The target is a bacterial HEPN domain-containing protein: MEDKYYSELVLIRMERAAELLKDAEELLINGSYKSANNRAYYAIEKAINALLIDKHIETKTHNGALKMFNVEYVRVENAYFTDEDYRLIAKAEQIRSVSDYDDFYVASKEETKKQVENAQYLIDKIKAYFHYEKN

The starting binder is a 118-residue nanobody: EVQLVESGGGLVQPGGSLTLSCAASGFTFSRSFMAWYRQAPGKKRELVAGISSSGREFYMDSVKGRFTISRDNAKNSVYLQMNSLRAEDTAVYYCAAWLSSTSLPVYWGQGTLVTVSS

This is the structural model for those sequences.
């Protein structure tokens, strides 16, 4: 019962991540770069939450989730996720924050394309983790 | 119909090299994530390496520096160059694919056997 509940929630979070990633891709094509950065980060965040849910870990803030991801998935022996993965997530959050709140920030097409590509990579690396772990 | 067909497996001595190929059809290859998994007898299937639609690669620690994943979108193919092979690399190797911004499905190949033995 409990294991089925967490497994279903992991799937729901990963489905939501895929939806947000699709939104980010469409916004990039349409030239809505700040919005694309927003969706790209939240796609990553949902996938990170799926990893934490798989370990039965709850967090209430973006910084809390990133900290727990670092502790539970990066700072462990034989880690699948690397310091570079952590830095990509942190950078995506930073770019999301300036896109949402900095009136003087100008989002470029090239930077936004890179953020969407980084989100694709991270979500796919997380999917690959779940396909290997669930085998 | 989606198909992933692995080839290039065989018997090789320790320290040797092999190149695995995976030919894909029936889906938009250039938008897909591609990965190699392997399964040794009596063990769970494990990830070896992955490559994103944009060409970004990652590797498990056990193969890093010895294996190289690559893709050729013109040929709808993904490759695994395996160098400095060891007995523990003996396994059936599987190609896997999925589309990045969708939930399902994951497509699997039939596998190709790699045996590393003196």

The site is built around the target helix running from Glu117 to Ala128 and the loop that follows it, flanked by target Tyr80 and a helical stretch around Leu21. At the start, the binder's CDR1 and CDR2 meet the main helix, CDR3 reaches from there to target Leu21 and Glu25, and framework residues rest against target Tyr80 and Tyr132. Numbering is sequential along each chain and follows no antibody scheme.

All structures and binding effects here are computed rather than measured. Each step mutates the parent, meaning the best binder so far.

The first step changes valine 106 to alanine in CDR3, where the valine rests against target His131. In the predictions, this tends to improve binding. The pose shifts, the Ala106 backbone hydrogen-bonds to the backbone of target Tyr132 and Lys134, and binder Arg45 gains a salt bridge to target Glu133, although binder Trp98 loses its hydrogen bond to target Asp124. Removing the β-branched valine may let the binder settle better along this loop. Ala106 is carried forward.

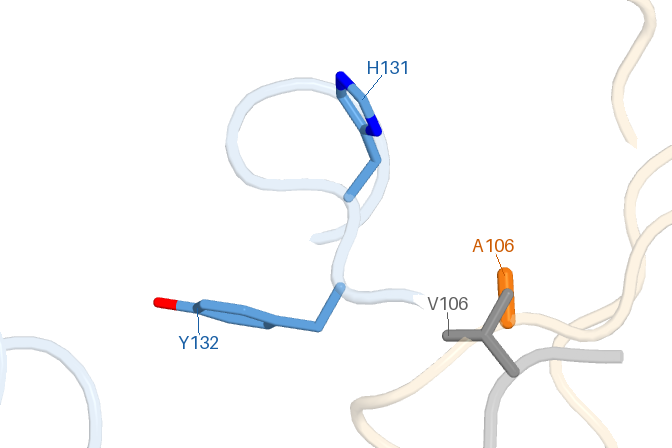
Valine 106 to alanine, with the old side chain in gray, the new one in orange, and target His131 and Tyr132 in blue. Here and below, any dashes link polar atoms that lie close in one sampled model; the description keeps to bonds found in a majority of the models.

The next step pairs phenylalanine 33 to lysine in CDR1 with leucine 104 to lysine in CDR3. Phe33 lies on target Asp124 and Ala128, and Leu104 on target Met14, Glu15 and Lys127. Predicted affinity turns out far lower, and the variant cannot be placed reliably on the target. Trading two hydrophobic contacts for positive charges near target Lys127 is a plausible cause, but neither mutation can be blamed alone.

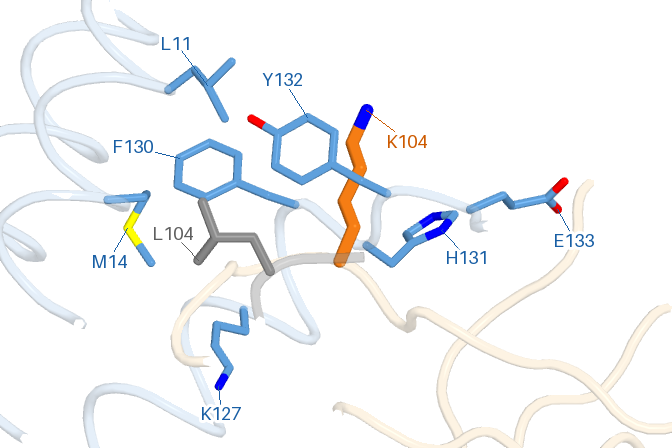
Leucine 104 to lysine, laid onto the parent's pose, with target residues including Leu11, Met14 and Lys127.

Phenylalanine 33 to leucine comes with proline 105 to glutamate in CDR3. Phe33 contacts target Asp124 and Ala128, while Pro105 touches target Tyr132 and Lys134. The pair is predicted to make the binder superior to the parent. Leu33 sits against target Asp124 and Lys127, Glu105 forms a salt bridge with target Lys134, and binder Phe58 adds contacts with target Tyr80, Asp124 and Ala128. The gain could come from a closer fit on the helix, on the loop, or both. Both mutations are carried forward.

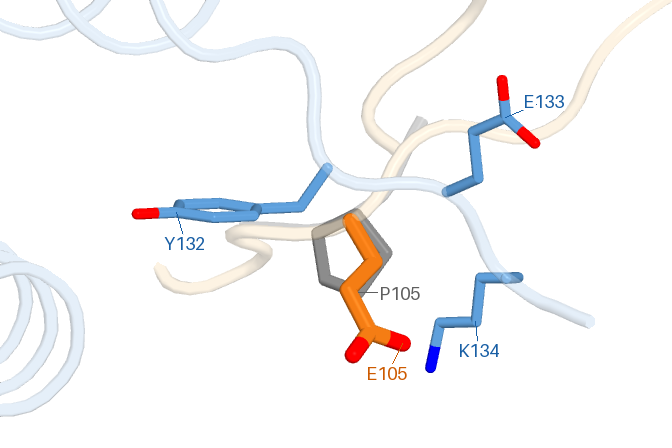
Proline 105 to glutamate beside target Tyr132, Glu133 and Lys134.

In CDR2, phenylalanine 58 to tyrosine alters a ring that nestles among target Tyr80, Tyr121, Asp124, Lys125 and Ala128. The variant's modelled grip is far looser than before. Tyr58 keeps three of these contacts but loses target Asp124 and Ala128. The pocket probably has no good place for the added hydroxyl, which needs both room and a hydrogen-bond partner.

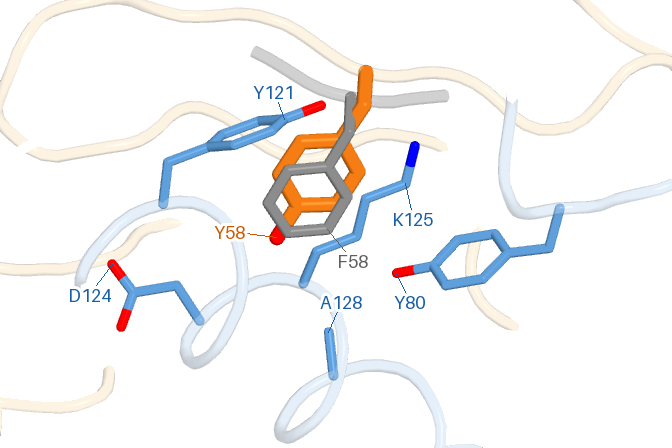
Phenylalanine 58 to tyrosine among target Tyr80, Tyr121, Asp124, Lys125 and Ala128.

Serine 101 to isoleucine replaces a CDR3 residue that only grazes target Ala18, Leu21, Glu25, Gln120 and Lys127. Computed affinity roughly matches the parent's. Ile101 leans on target Leu21, Lys22 and Glu25 and makes a backbone hydrogen bond to target Lys127, while binder Arg31 gains a salt bridge to target Glu25. The added contacts bring no evident benefit, and Ser101 stays.

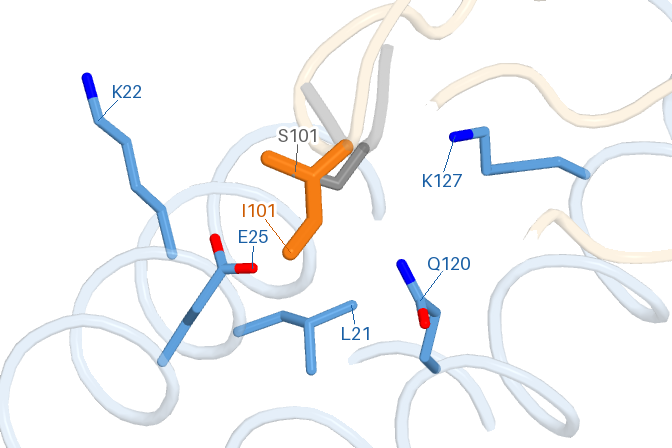
Serine 101 to isoleucine with target Leu21, Lys22, Glu25, Gln120 and Lys127.

Alanine 106 to aspartate puts a charge where the binder's backbone pairs with that of target Tyr132. Compared with the parent, this binder shows essentially no change in predicted affinity. Asp106 hydrogen-bonds to target His131 instead, and binder Ser101 gains hydrogen bonds to the main helix as some packing there is lost. These exchanges may cancel out, and the parent is kept.

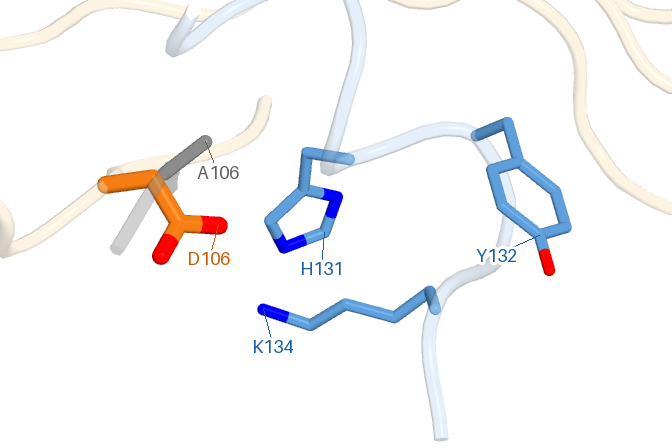
Alanine 106 to aspartate near target His131, Tyr132 and Lys134.

Consider phenylalanine 58 to tyrosine with alanine 106 to lysine, which alter the ring beside target Tyr80 and Tyr121 and the backbone partner of target Tyr132. Together they tend to worsen modelled binding sharply. Tyr58 loses target Asp124, and Lys106 only brushes target Phe130, His131 and Tyr132. The tyrosine causes a large loss by itself, so it probably suffices to explain this one, and the lysine's effect is unknown.

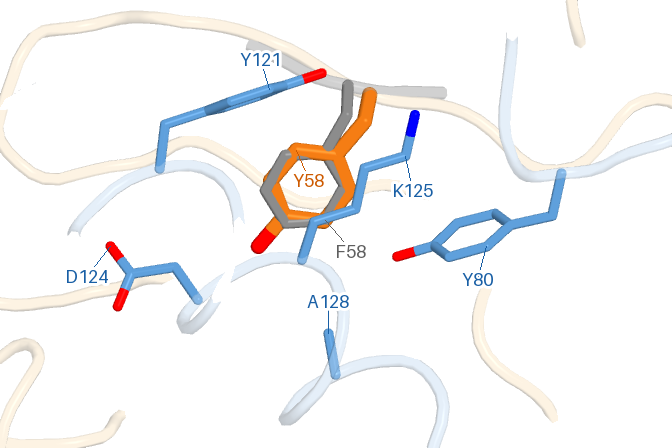
Phenylalanine 58 to tyrosine in the double variant, with target Tyr80, Tyr121, Asp124, Lys125 and Ala128.

Phenylalanine 58 to glutamine is combined with glutamate 105 to tyrosine. Phe58 fills the pocket between target Tyr80 and the main helix, and Glu105 lies along target Tyr132 to Lys134, pairing with the lysine. Computed affinity turns out much lower. No dependable pose emerges, so contacts cannot explain the loss, though a flexible polar amide seems a poor substitute for a phenyl ring.

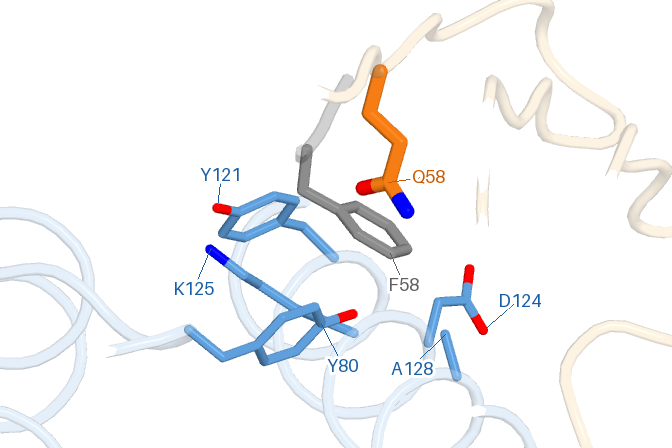
Phenylalanine 58 to glutamine with target Tyr80, Tyr121, Asp124, Lys125 and Ala128.

Glutamate 105 to tyrosine is then made alone, replacing the salt-bridge partner of target Lys134. It is predicted to leave the binder on par with the parent, which is retained. Tyr105 still lies along the target loop and also reaches target Leu11. The salt bridge therefore looks dispensable, and Gln58 becomes the likely cause of the previous step's loss.

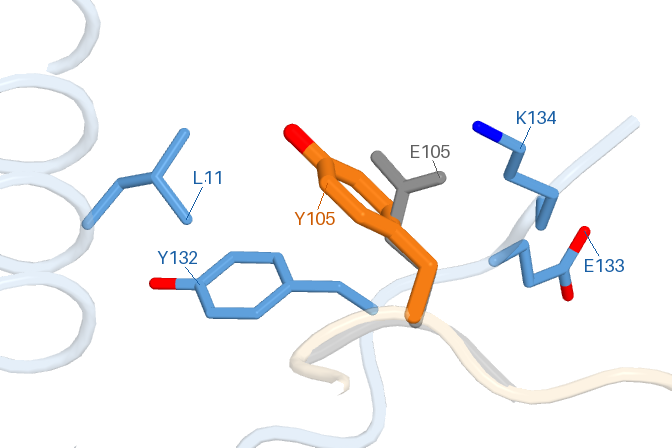
Glutamate 105 to tyrosine beside target Leu11, Tyr132, Glu133 and Lys134.

Another step joins phenylalanine 58 to threonine, in the pocket by target Tyr80, with serine 103 to tyrosine, at a CDR3 residue that has a backbone hydrogen bond to target Lys127. The predicted grip is much looser than before, and the binder's placement is uncertain. Threonine is probably too small and polar to replace the ring, although the bulky Tyr103 may also contribute.

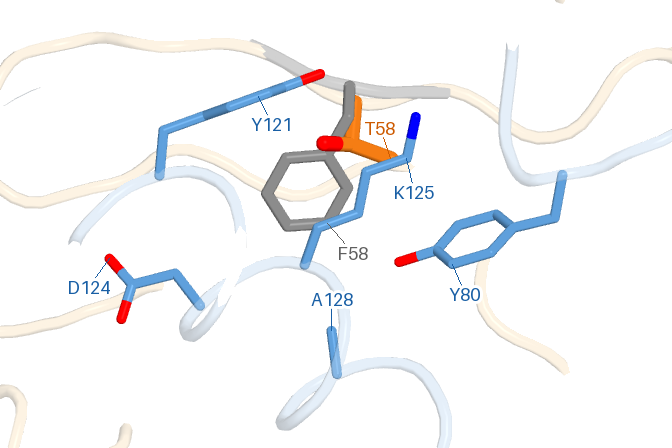
Phenylalanine 58 to threonine, laid onto the parent's pose, with target residues including Tyr80, Tyr121 and Lys125.

Serine 100 to aspartate and glutamate 105 to tryptophan both fall in CDR3. Ser100 makes a backbone hydrogen bond to target Lys127, and Glu105 pairs with target Lys134. Expected affinity stays about level with the parent's. Asp100 keeps the backbone bond, and Trp105 covers target Leu11 and Tyr132 to Lys134, much as tyrosine does. Both positions seem tolerant, and neither mutation is adopted.

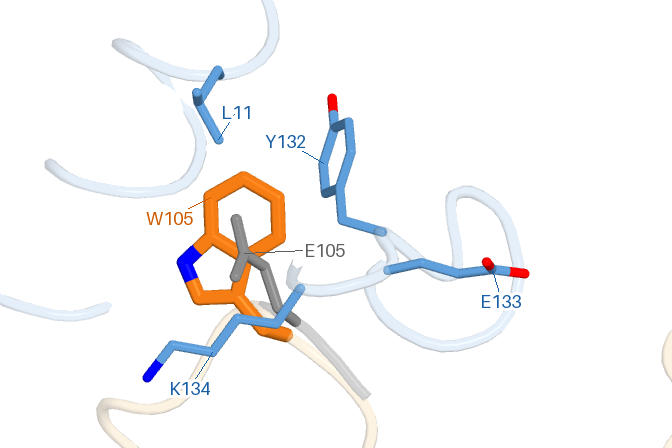
Glutamate 105 to tryptophan beside target Leu11, Tyr132, Glu133 and Lys134.

Glutamate 105 to isoleucine swaps the acid lying along target Tyr132, Glu133 and Lys134 for a branched hydrocarbon. Relative to the parent, the binder shows no real change in computed affinity. Ile105 touches the same three residues without a salt bridge, suggesting that contact with this loop does not depend on charge. Glu105 remains.

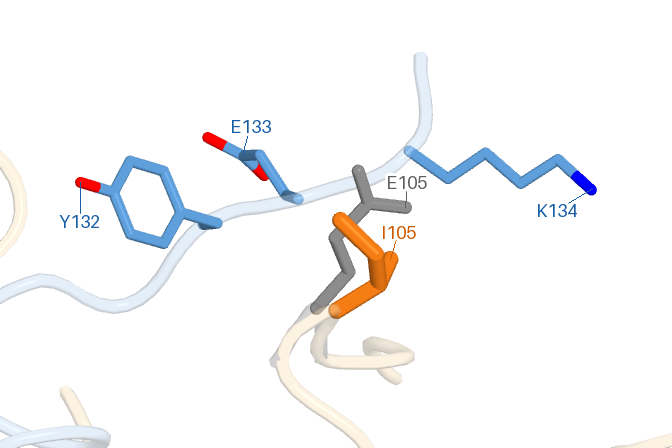
Glutamate 105 to isoleucine beside target Tyr132, Glu133 and Lys134.

Consider phenylalanine 58 to isoleucine with serine 101 to glycine. Phe58 occupies the pocket lined by target Tyr80 and Tyr121, while Ser101 skims the surface around target Leu21 and Glu25. The pair tends to worsen predicted binding greatly, leaving no trustworthy pose. Hydrophobicity without a flat ring may be insufficient at position 58, but glycine could also loosen CDR3.

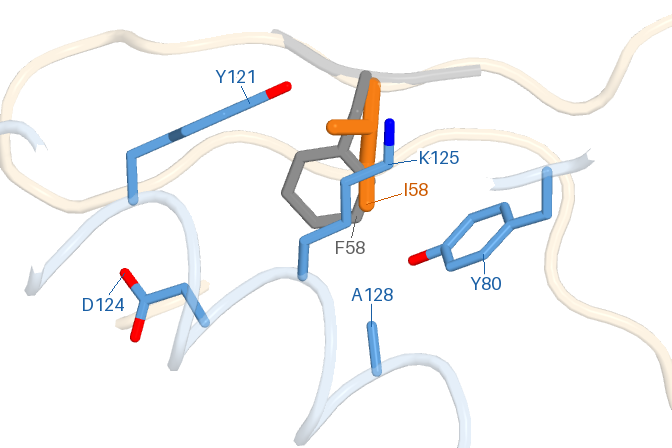
Phenylalanine 58 to isoleucine, laid onto the parent's pose, with target residues including Tyr80, Tyr121 and Ala128.

Serine 100 to glutamine accompanies tyrosine 107 to glutamine in CDR3. Ser100 has its backbone bond to target Lys127, and Tyr107 lightly touches target Lys134. Modelled affinity turns out about unchanged. Gln100 only grazes target Lys127 and Gln107 has no lasting contact, but binder Ser101 picks up a backbone bond to that lysine, which may compensate. The parent stands.

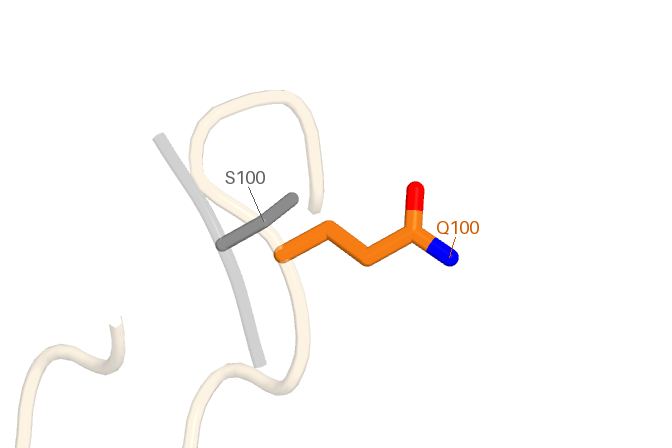
Serine 100 to glutamine, with no target residue close enough to be drawn.

Serine 100 to tyrosine places a large ring on the same backbone partner of target Lys127. By prediction, the binder is on par with the parent. Tyr100 makes only glancing contact with the lysine, so side chains here probably point away from the target. Ser100 is kept.

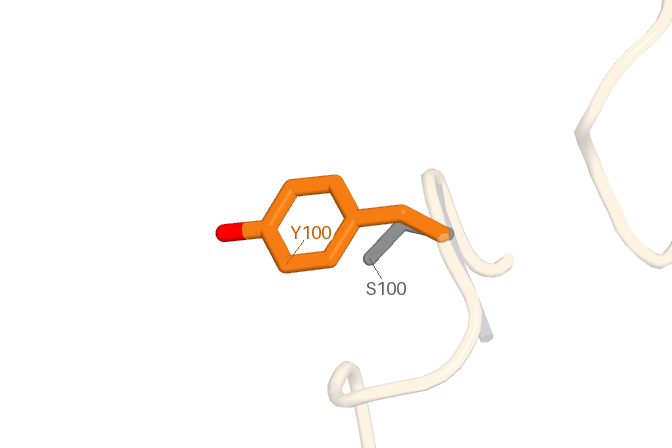
Serine 100 to tyrosine, with no target residue near enough to appear.

Leucine 33 to isoleucine moves the branch point of a CDR1 side chain resting on target Asp124 and Lys127. The computed grip is hardly tighter or looser than before. Ile33 keeps only the aspartate contact and binder Phe58 loses some packing, while binder Ser101 gains hydrogen bonds to target Asp124 and Lys127. Either aliphatic residue appears to serve, and Leu33 stays.

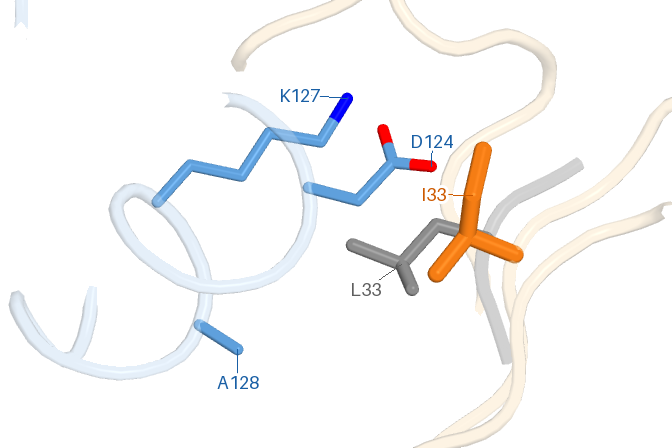
Leucine 33 to isoleucine with target Asp124, Lys127 and Ala128.

Serine 52 to asparagine lengthens a CDR2 residue that scarcely reaches target Asp124. Predicted affinity increases relative to the parent. Asn52 presses against that aspartate and hydrogen-bonds to it, and binder Ser53 and Ser54 both gain hydrogen bonds to target Gln120. The amide likely spans a gap that serine cannot, helping to seat CDR2 on the helix. Asn52 is carried forward.

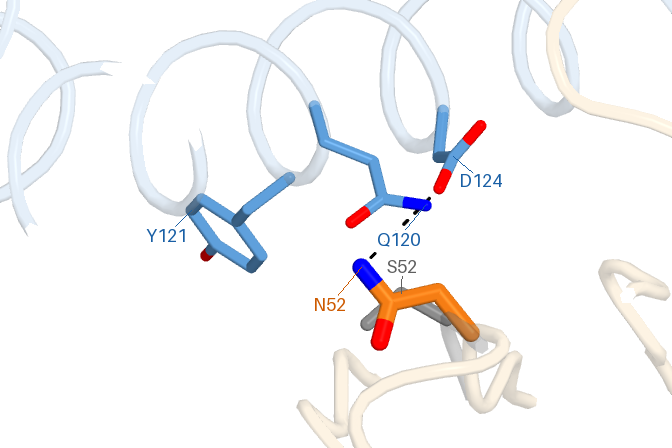
Serine 52 to asparagine with target Gln120, Tyr121 and Asp124.

Alanine 106 to leucine enlarges the residue whose backbone pairs with target Tyr132 and Lys134. Against the new parent, the binder shows little change in expected affinity. Leu106 only brushes those two residues and binder Ser53 and Ser54 release target Gln120, while binder Met60 meets target Tyr80 and binder Ser101 bonds to target Asp124. Gains may again offset losses, and Ala106 is retained.

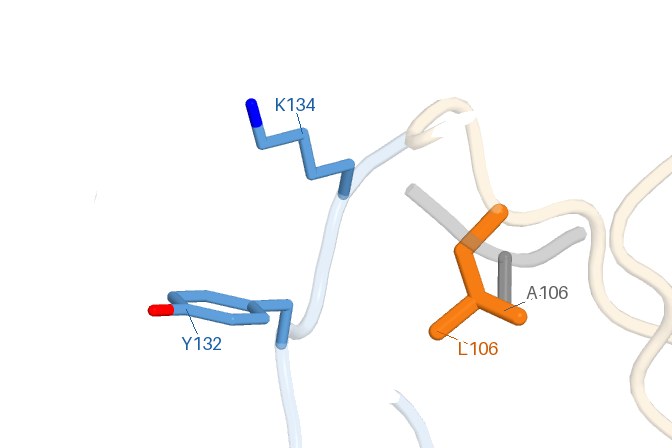
Alanine 106 to leucine near target Tyr132 and Lys134.

The best design overall carries phenylalanine 33 to leucine, serine 52 to asparagine, proline 105 to glutamate and valine 106 to alanine. It has a confidently modelled interface and is predicted to bind far better than the starting nanobody: EVQLVESGGGLVQPGGSLTLSCAASGFTFSRSLMAWYRQAPGKKRELVAGINSSGREFYMDSVKGRFTISRDNAKNSVYLQMNSLRAEDTAVYYCAAWLSSTSLEAYWGQGTLVTVSS

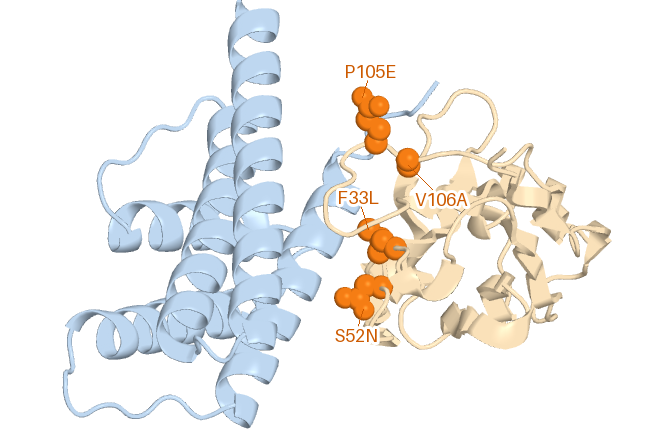
The final complex, with the target in pale blue, the binder in pale orange and the side chains that differ from the start as orange spheres.

Above all, the predictions favor phenylalanine at binder position 58, set among target Tyr80, Tyr121, Asp124, Lys125 and Ala128. Facing target Asp124, they favor a hydrogen-bonding asparagine at 52 and accept leucine or isoleucine at 33. Along the target loop, alanine is preferred to valine at 106, although aspartate and leucine do about as well as alanine, so neither small size nor the backbone bonds seem essential. Binder position 105 accepts acidic, aromatic or aliphatic side chains, and 100, 101 and 107 tolerate change without gain. Binder Tyr37, Arg45, Leu47, Arg56 and Trp98 also support the modelled interface, but their preferences are untested. The predictions argue against introducing lysines at 33 and 104 together, and against replacing Phe58, even with tyrosine.